# Tuning a minibinder against a Deinococcus histidine phosphatase family protein

The starting design was a 71-residue minibinder that paired two strands with its target, a histidine phosphatase family protein from Deinococcus. All structures and binding outcomes here were computed, and none was measured.

Target sequence: MNLTLLRHGRSRADDEGVHEGRYDSPLTDVGRAQAQALAAYWATQPPNFDRAYCSTLLRAHETAHIVTDALGLPLTPTDLLREWDNGPLAGMGREEALEKYPIPAFRHDLDPLTRDGGESQAAIRARALQALELIRIPIESGSFRFNPSGCE

Starting design: MKIRKLSGNDDEYPDQLYAIKIRIKKGPPFLIVFDIPPDILRDAAVEMMEEDNDDDDDEIIDELEIYDEDN

Here is the predicted structure of the unmutated complex.
């Protein structure tokens, strides 16, 4: 497995100073310019990517679309690559978040991130393994037909 | 655009656009534009390598590329 993990461009949530998680903020003009600059660079120095995957959240999907269009690279969005589901923290300011959901001294790996929801550590770890299994499986083998003589 | 390459872990990811290259086996790279924390993906990839093959001598190589737009 040979992976290039690209961060999304700067998002609206980055500018707002709020928790992101599943808060589906778009790229800012700066974030879009970041992705466009990389796409232009890769067009002149093309990496040897086989295919691309992205999170379905806007910030990642838009970044991926900009760079893969420049490379002529097929892109598969998947929910499996989305950010840690931080439940009620999504879109919440950091001071309010700390007041409403203080950081506990201990959290079990199976506990939700907050008392009001979110993914546990165990859940996000399992989801990451699922994402890599999907990416690892060759796409062309999804519907293998048994035929011992090869071509019909 | 200026490309800066770092190897090893400095414990923090930059605010600039960046990519983490993880090589476990030979082959063309797959591009992933992530939201999921990249440390969690990396740990999952390491776990998959340990499950798949006891005889694989390939090193896991992490390389950080930072894309500076001040070209």
């Amino acid at each position: 497995m040979n992976l290039t993990l690209l961060r999304h461009g700067r998002s609206r949530a980055d500018d707002e100073g709020v928790h992101e998680g599943r808060y589906d903020s778009p790229l800012t003009d700066v974030g879009r310019a970041q992705a466009q600059a990389l796409a232009a660079y890769w067009a002149t120095q093309p990496p040897n990517f086989d295919r691309a995957y992205c999170s379905t959240l806007l910030r990642a999907h838009e970044t991926a679309h900009i760079v893969t269009d420049a490379l002529g690279l097929p892109l598969t969005p998947t929910d499996l690559l989305r950010e840690w589901d931080n439940g009620p923290l999504a879109g919440m300011g950091r001071e309010e978040a700390l007041e409403k959901y203080p950081i506990p001294a201990f959290r079990h790996d199976l506990d939700p991130l907050t008392r009001d929801g979110g993914e546990s550590q165990a859940a996000i770890r399992a989801r990451a393994l699922q994402a890599l299994e999907l990416i690892r499986i060759p796409i062309e083998s999804g519907s293998f037909r048994f035929n011992p003589s090869g071509c019909e | 655009m200026k490309i800066r390459k770092l190897s090893g872990n400095d414990d923090e990811y930059p605010d600039q656009l960046y990519a983490i290259k993880i090589r476990i086996k030979k082959g063309p790279p797959f591009l992933i534009v992530f939201d999921i924390p990249p440390d969690i993906l990396r740990d999952a990839a390491v776990e998959m390598m340990e499950e798949d093959n006891d005889d694989d001598d390939d090193e896991i190589i992490d390389e950080l590329e930072i894309y500076d737009e001040d070209n």

The binder's second strand ran along target Met1 to Arg7. Its third lay between that segment and target Asp50 to Ser55, and its helix rested against the target helix bearing Ala128 and Leu132. Each candidate below carried substitutions in the binder and was compared with the current lead, initially this design.

## 1. Ile22Lys/Leu31Phe

Binder Ile22 packed against target Leu5, while Leu31 sat in a pocket including target Trp42, Phe49 and Leu73. This candidate was predicted to be a worse binder than the current lead. Lys22 kept its backbone pairing but lost target Leu5, and Phe31 traded target Leu73 for Val67 and Thr68. Either lost packing or crowding could have been responsible.

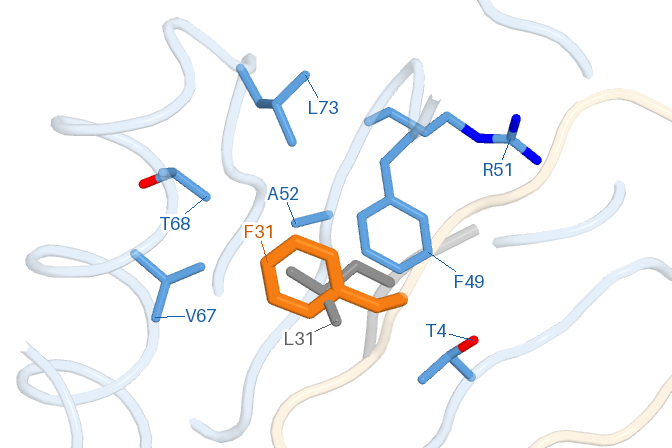
Leu31Phe near target Phe49, Val67 and Leu73, with the old side chain gray, the new one orange and target residues blue. In every panel, a dashed line is a polar contact in that particular model; the description keeps to bonds found in a majority of the models.

## 2. Met1Glu/Lys25Ala/Tyr67Leu

Binder Met1 touched target Ala37, Leu38 and Tyr41, Lys25 paired with the backbone of target Met1, and Tyr67 touched target Leu6 and Leu38. In silico, affinity declined. Ala25 kept the pairing, but neither Glu1 nor Leu67 held a steady contact, probably leaving the hydrophobic patch around target Leu38 less covered.

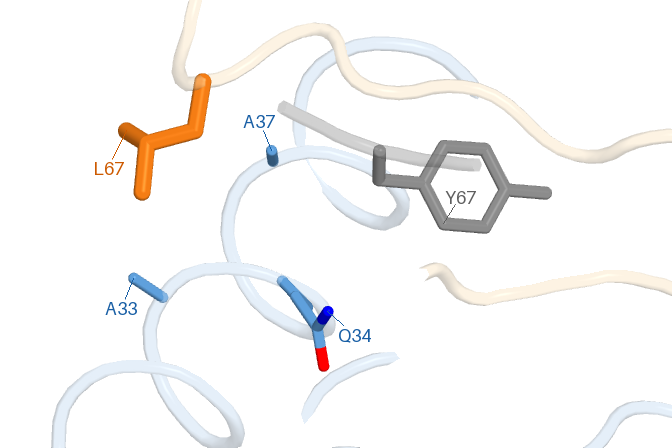
Tyr67Leu near target Ala33, Gln34 and Ala37, with the old binder laid onto the new pose.

## 3. Pro14Asn/Lys21Glu/Ala44Gly

The backbone of binder Pro14 hydrogen-bonded to target Arg7, Lys21 only grazed the target, and Ala44 packed against target Ala128 and Leu129. These substitutions were expected to leave the binder far less able to bind. Asn14 lost its contact, Glu21 stayed peripheral and Gly44 made little contact. Glycine may also have loosened the helix.

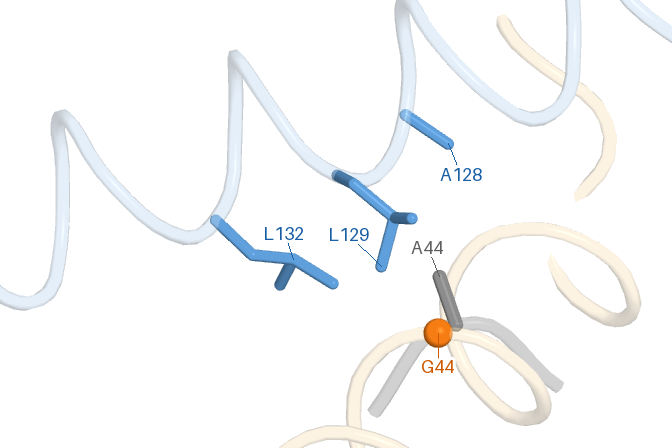
Ala44Gly beside target Ala128, Leu129 and Leu132.

## 4. Phe34Val/Asp35Met

Binder Phe34 lay against target Leu5, Leu6 and Arg7, while Asp35 hydrogen-bonded to target Ser55 and formed a salt bridge with Arg59. The candidate was modelled as a worse binder. Val34 packed against target Leu5 and Leu81 instead, and Met35 lost both polar interactions. A nonpolar side chain plausibly suited that polar site poorly.

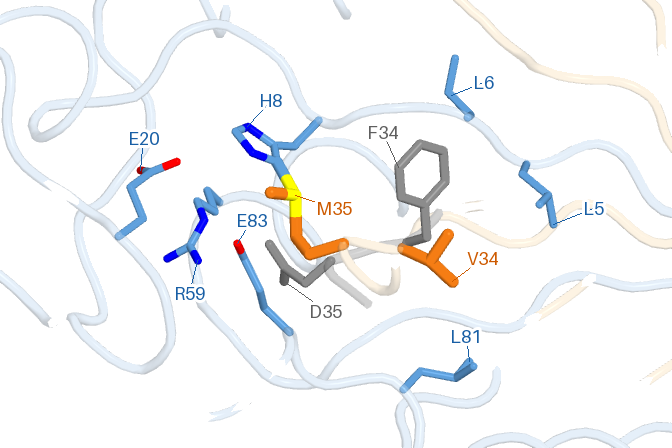
Phe34Val/Asp35Met near target Leu5, Leu6, Arg59 and Glu83.

## 5. Tyr18Phe/Asp35Ser

Binder Tyr18 paired with and packed against target Arg7, and Asp35 engaged target Ser55 and Arg59. Computed affinity was on par with the current lead. Phe18 preserved the contacts, while Ser35 hydrogen-bonded to target Ser55 and the backbone of Leu81 and Glu83. Hydrogen bonding apparently sufficed without the salt bridge.

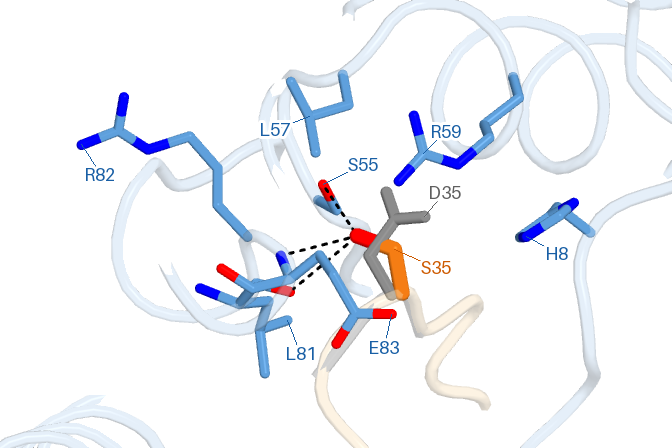
Asp35Ser among target Ser55, Arg59, Leu81 and Glu83.

## 6. Ile20Arg/Leu41Lys/Tyr67Phe

Binder Ile20 paired with target Leu5, Leu41 nestled among target Leu5, Leu81 and Leu132, and Tyr67 touched target Leu6 and Leu38. The substitutions were predicted to leave the binder less able to bind. Arg20 and Phe67 retained their predecessors' contacts, but Lys41 had no steady partner. Placing a charge among leucines was the likeliest cost.

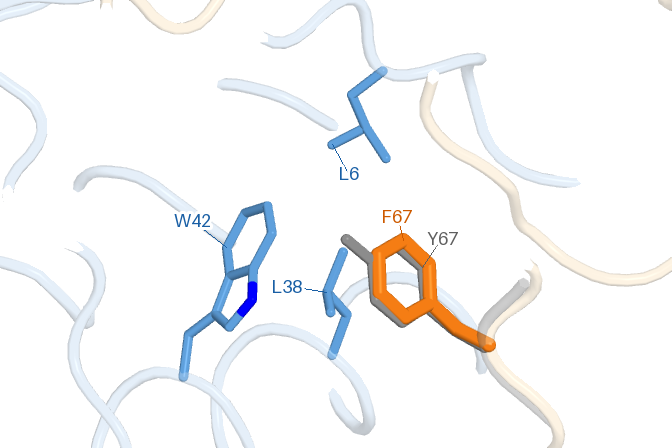
Tyr67Phe beside target Leu6, Leu38 and Trp42.

## 7. Leu17Lys/Pro37Arg

Binder Leu17 packed against target Leu6, Gln34 and Leu38, whereas Pro37 only brushed target Glu83, Trp84 and Ile124. This candidate was predicted to be a far worse binder. Its placement was too uncertain to assign contacts, though replacing a well-packed leucine with a charged residue was a plausible cause.

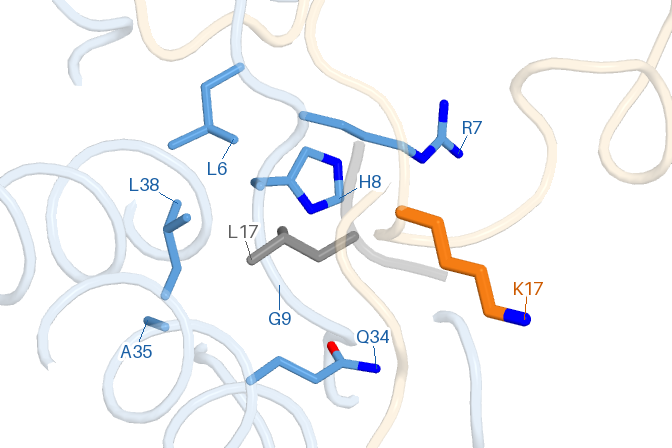
Leu17Lys near target Leu6, Gln34 and Leu38.

## 8. Tyr18Gln/Ile22Asn/Ala45Asn

Binder Tyr18 and Ile22 packed against target Arg7 and Leu5, respectively, and Ala45 lightly touched target Leu3 and Leu132. In silico, affinity fell steeply. No reliable binding position emerged. The polar amides may have deprived the strand and helix of useful hydrophobic surface.

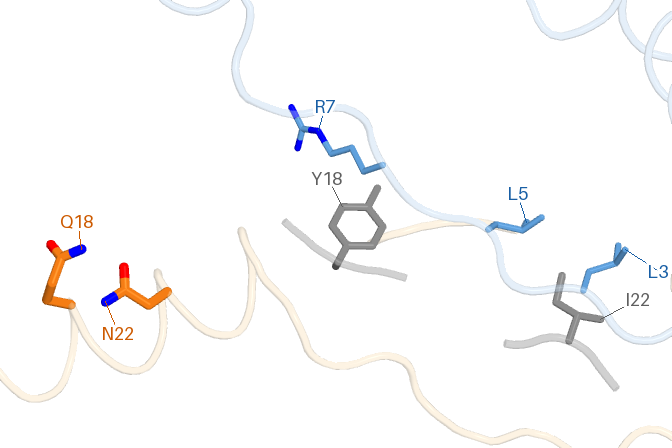
Ile22Asn/Tyr18Gln near target Leu3, Leu5 and Arg7, with the variant laid onto the earlier design's pose.

## 9. Pro29His/Ile32Met/Val33Tyr

On the binder's third strand, Pro29 touched target Asn2, Asn48 and Phe49, Ile32 touched target Leu5, Leu81 and Ile135, and Val33 faced target Ala60, Thr63 and Ala64. The substitutions were expected to weaken binding. His29 added hydrogen bonds and Met32 kept the same partners, while Tyr33 exchanged target Ala60 for Val67. Its ring was perhaps too bulky for a pocket lined with small residues.

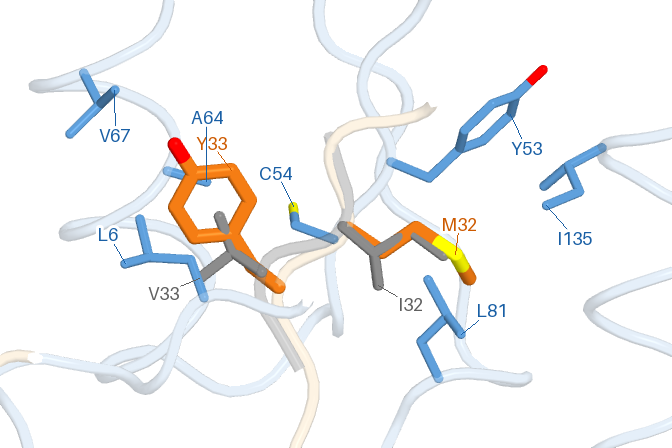
Val33Tyr/Ile32Met among target Leu6, Ala64, Val67, Leu81 and Ile135.

## 10. Lys25Gln/Val33Ile/Glu47Asp

Binder Lys25 paired with target Met1, Val33 occupied the pocket by target Ala60, and Glu47 touched target Leu129. The candidate was modelled as about as good a binder as the current lead. Gln25 and Ile33 preserved their contacts, while the shorter Asp47 lost its own. The pocket seemed to accommodate an extra carbon.

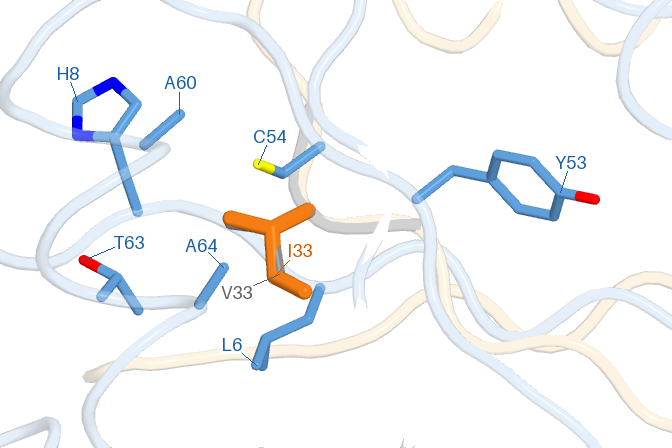
Val33Ile among target Cys54, Ala60, Thr63 and Ala64.

## 11. Lys25Val/Pro29Leu/Ile40Gln

Binder Lys25 paired with target Met1, Pro29 paired with target Asp50, and Ile40 packed against target Trp84 and Ile124. Computed affinity was essentially unchanged. Val25 shifted its backbone bond to target Asn2, Leu29 added one to target Asp50, and Gln40 lost target Trp84. Small gains and losses may have cancelled.

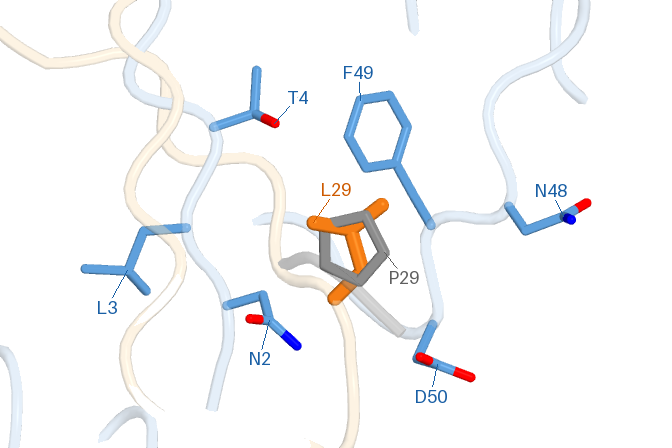
Pro29Leu near target Asn2, Phe49 and Asp50.

## 12. Phe30Met/Leu41Glu/Glu69Met

Binder Phe30 touched target Leu3, Asp50, Arg51 and Ile135, Leu41 sat among target leucines, and Glu69 hydrogen-bonded to the backbone of target Gln34. The binder was predicted to become less able to bind. Met30 lost target Asp50, Glu41 lost target Leu81, and Met69 swapped its hydrogen bond for packing. As with lysine, charge at binder position 41 was a likely liability.

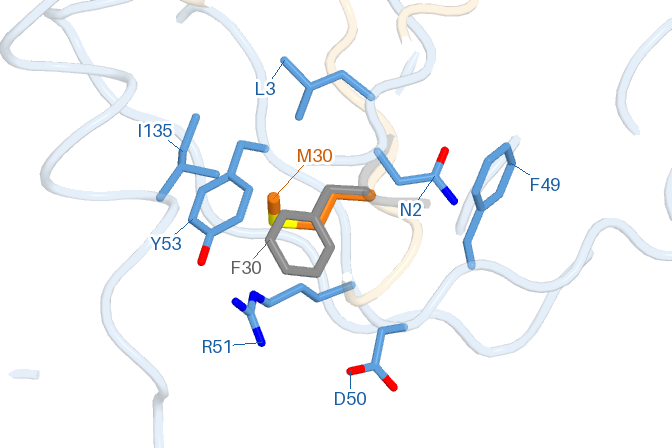
Phe30Met near target Leu3, Asp50, Arg51 and Ile135.

## 13. Tyr18Thr/Leu31Val

Binder Tyr18 lay against target Arg7, and Leu31 filled the pocket by target Trp42. This candidate was predicted to be a far worse binder. Thr18 retained only backbone pairing, and Val31 no longer reached target Leu6, Trp42 or Leu73. Both side chains were probably too short to supply the original packing.

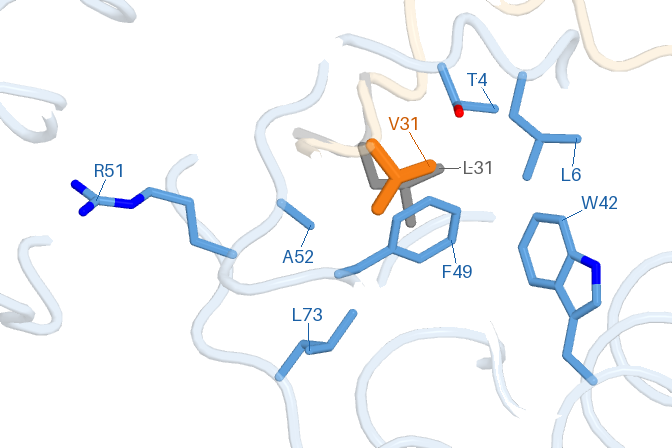
Leu31Val near target Leu6, Trp42, Phe49 and Leu73.

## 14. Pro29Lys/Met48Phe

Binder Pro29 paired with target Asp50, and Met48 packed against target Leu132, Glu133 and Arg136. In silico, affinity improved, and this candidate became the current lead. Lys29 added backbone bonds to target Asp50 and Arg51, while Phe48 kept its predecessor's partners and reached target Met1. Unlike proline, lysine has a backbone NH to donate, but so did histidine and leucine, whose candidates brought no gain. The larger hydrophobic surface of Phe48 may therefore have contributed.

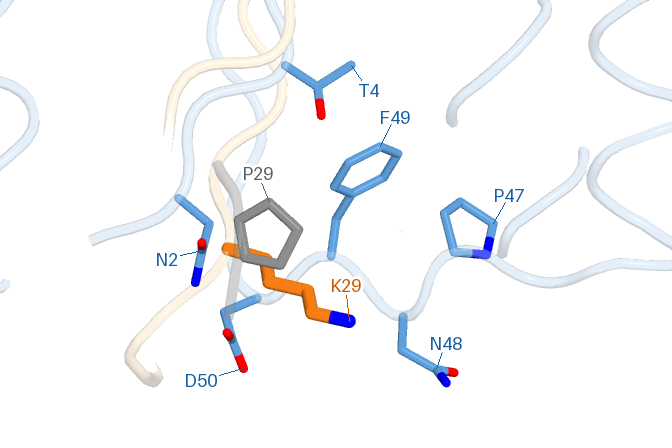
Pro29Lys near target Asn2, Phe49 and Asp50.

## 15. Arg23Thr/Ile36Met/Asp52Glu

In the current lead, Arg23 touched target Asn2, Ile36 touched target Leu81 and Ile124, and Asp52 formed a salt bridge with target Arg136. The substitutions were expected to leave the binder better able to bind, and were carried forward. Thr23 hydrogen-bonded to target Asn2. Met36 traded target Ile124 for Ala128 and gained a backbone bond to target Arg7. The longer Glu52 kept the bridge and reached target Met1. Any of these could have helped.

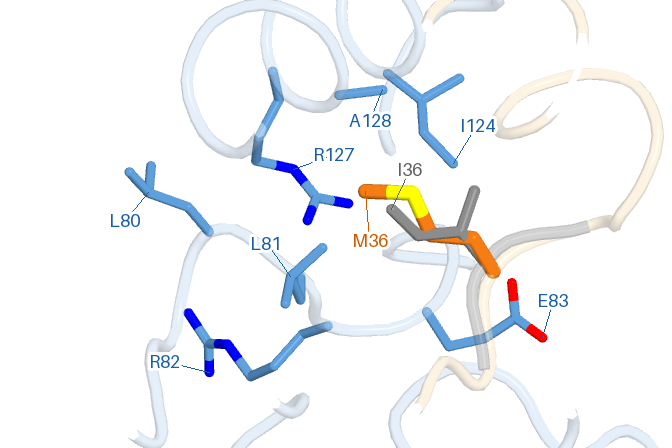
Ile36Met near target Leu81, Ile124 and Ala128.

## 16. Ile3Val/Met49Leu

Binder Ile3 touched target Tyr41, and Met49 touched target Met1 and Leu3. The candidate was predicted to bind about as well as the current lead, which was retained. Both new residues kept the same partners, suggesting that these sites accepted similar hydrophobic side chains.

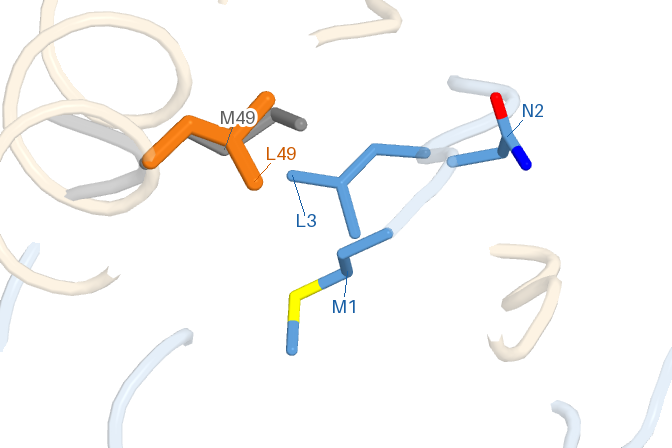
Met49Leu beside target Met1, Asn2 and Leu3.

## What the predictions favored

The best design was candidate 15, combining Pro29Lys/Met48Phe with Arg23Thr/Ile36Met/Asp52Glu. It was predicted to bind far better than the start, with a confidently modelled interface.

Final design: MKIRKLSGNDDEYPDQLYAIKITIKKGPKFLIVFDMPPDILRDAAVEFMEEENDDDDDEIIDELEIYDEDN

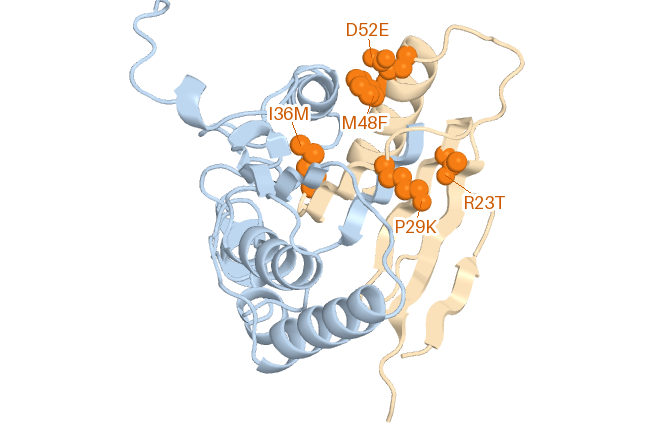
The final complex, with the target pale blue, the binder pale orange and side chains that differ from the start as orange spheres.

Because substitutions came in groups, preferences at single positions remained inferences. The predictions favored a binder whose strands paired with target Met1 to Arg7 and Asp50 to Ser55, supported by well-fitted hydrophobic side chains. On the binder, that meant leucine at 17 and 31, an aromatic ring at 18, isoleucine at 22, valine or isoleucine at 33, and Met1 and Tyr67 covering target Leu38. Along the helix, they favored Leu41, Ala44 and Phe48 facing the target's Ala128 to Arg136 stretch.

Polar residues fitted where they had partners: binder Asp35 or Ser35 at target Ser55, Thr23 at target Asn2, and Glu52 at target Arg136. The predictions argued against charges at binder positions 17, 22 and 41, glycine at 44, methionine at 35, a bulky ring at 33, and either enlarging or shrinking Leu31.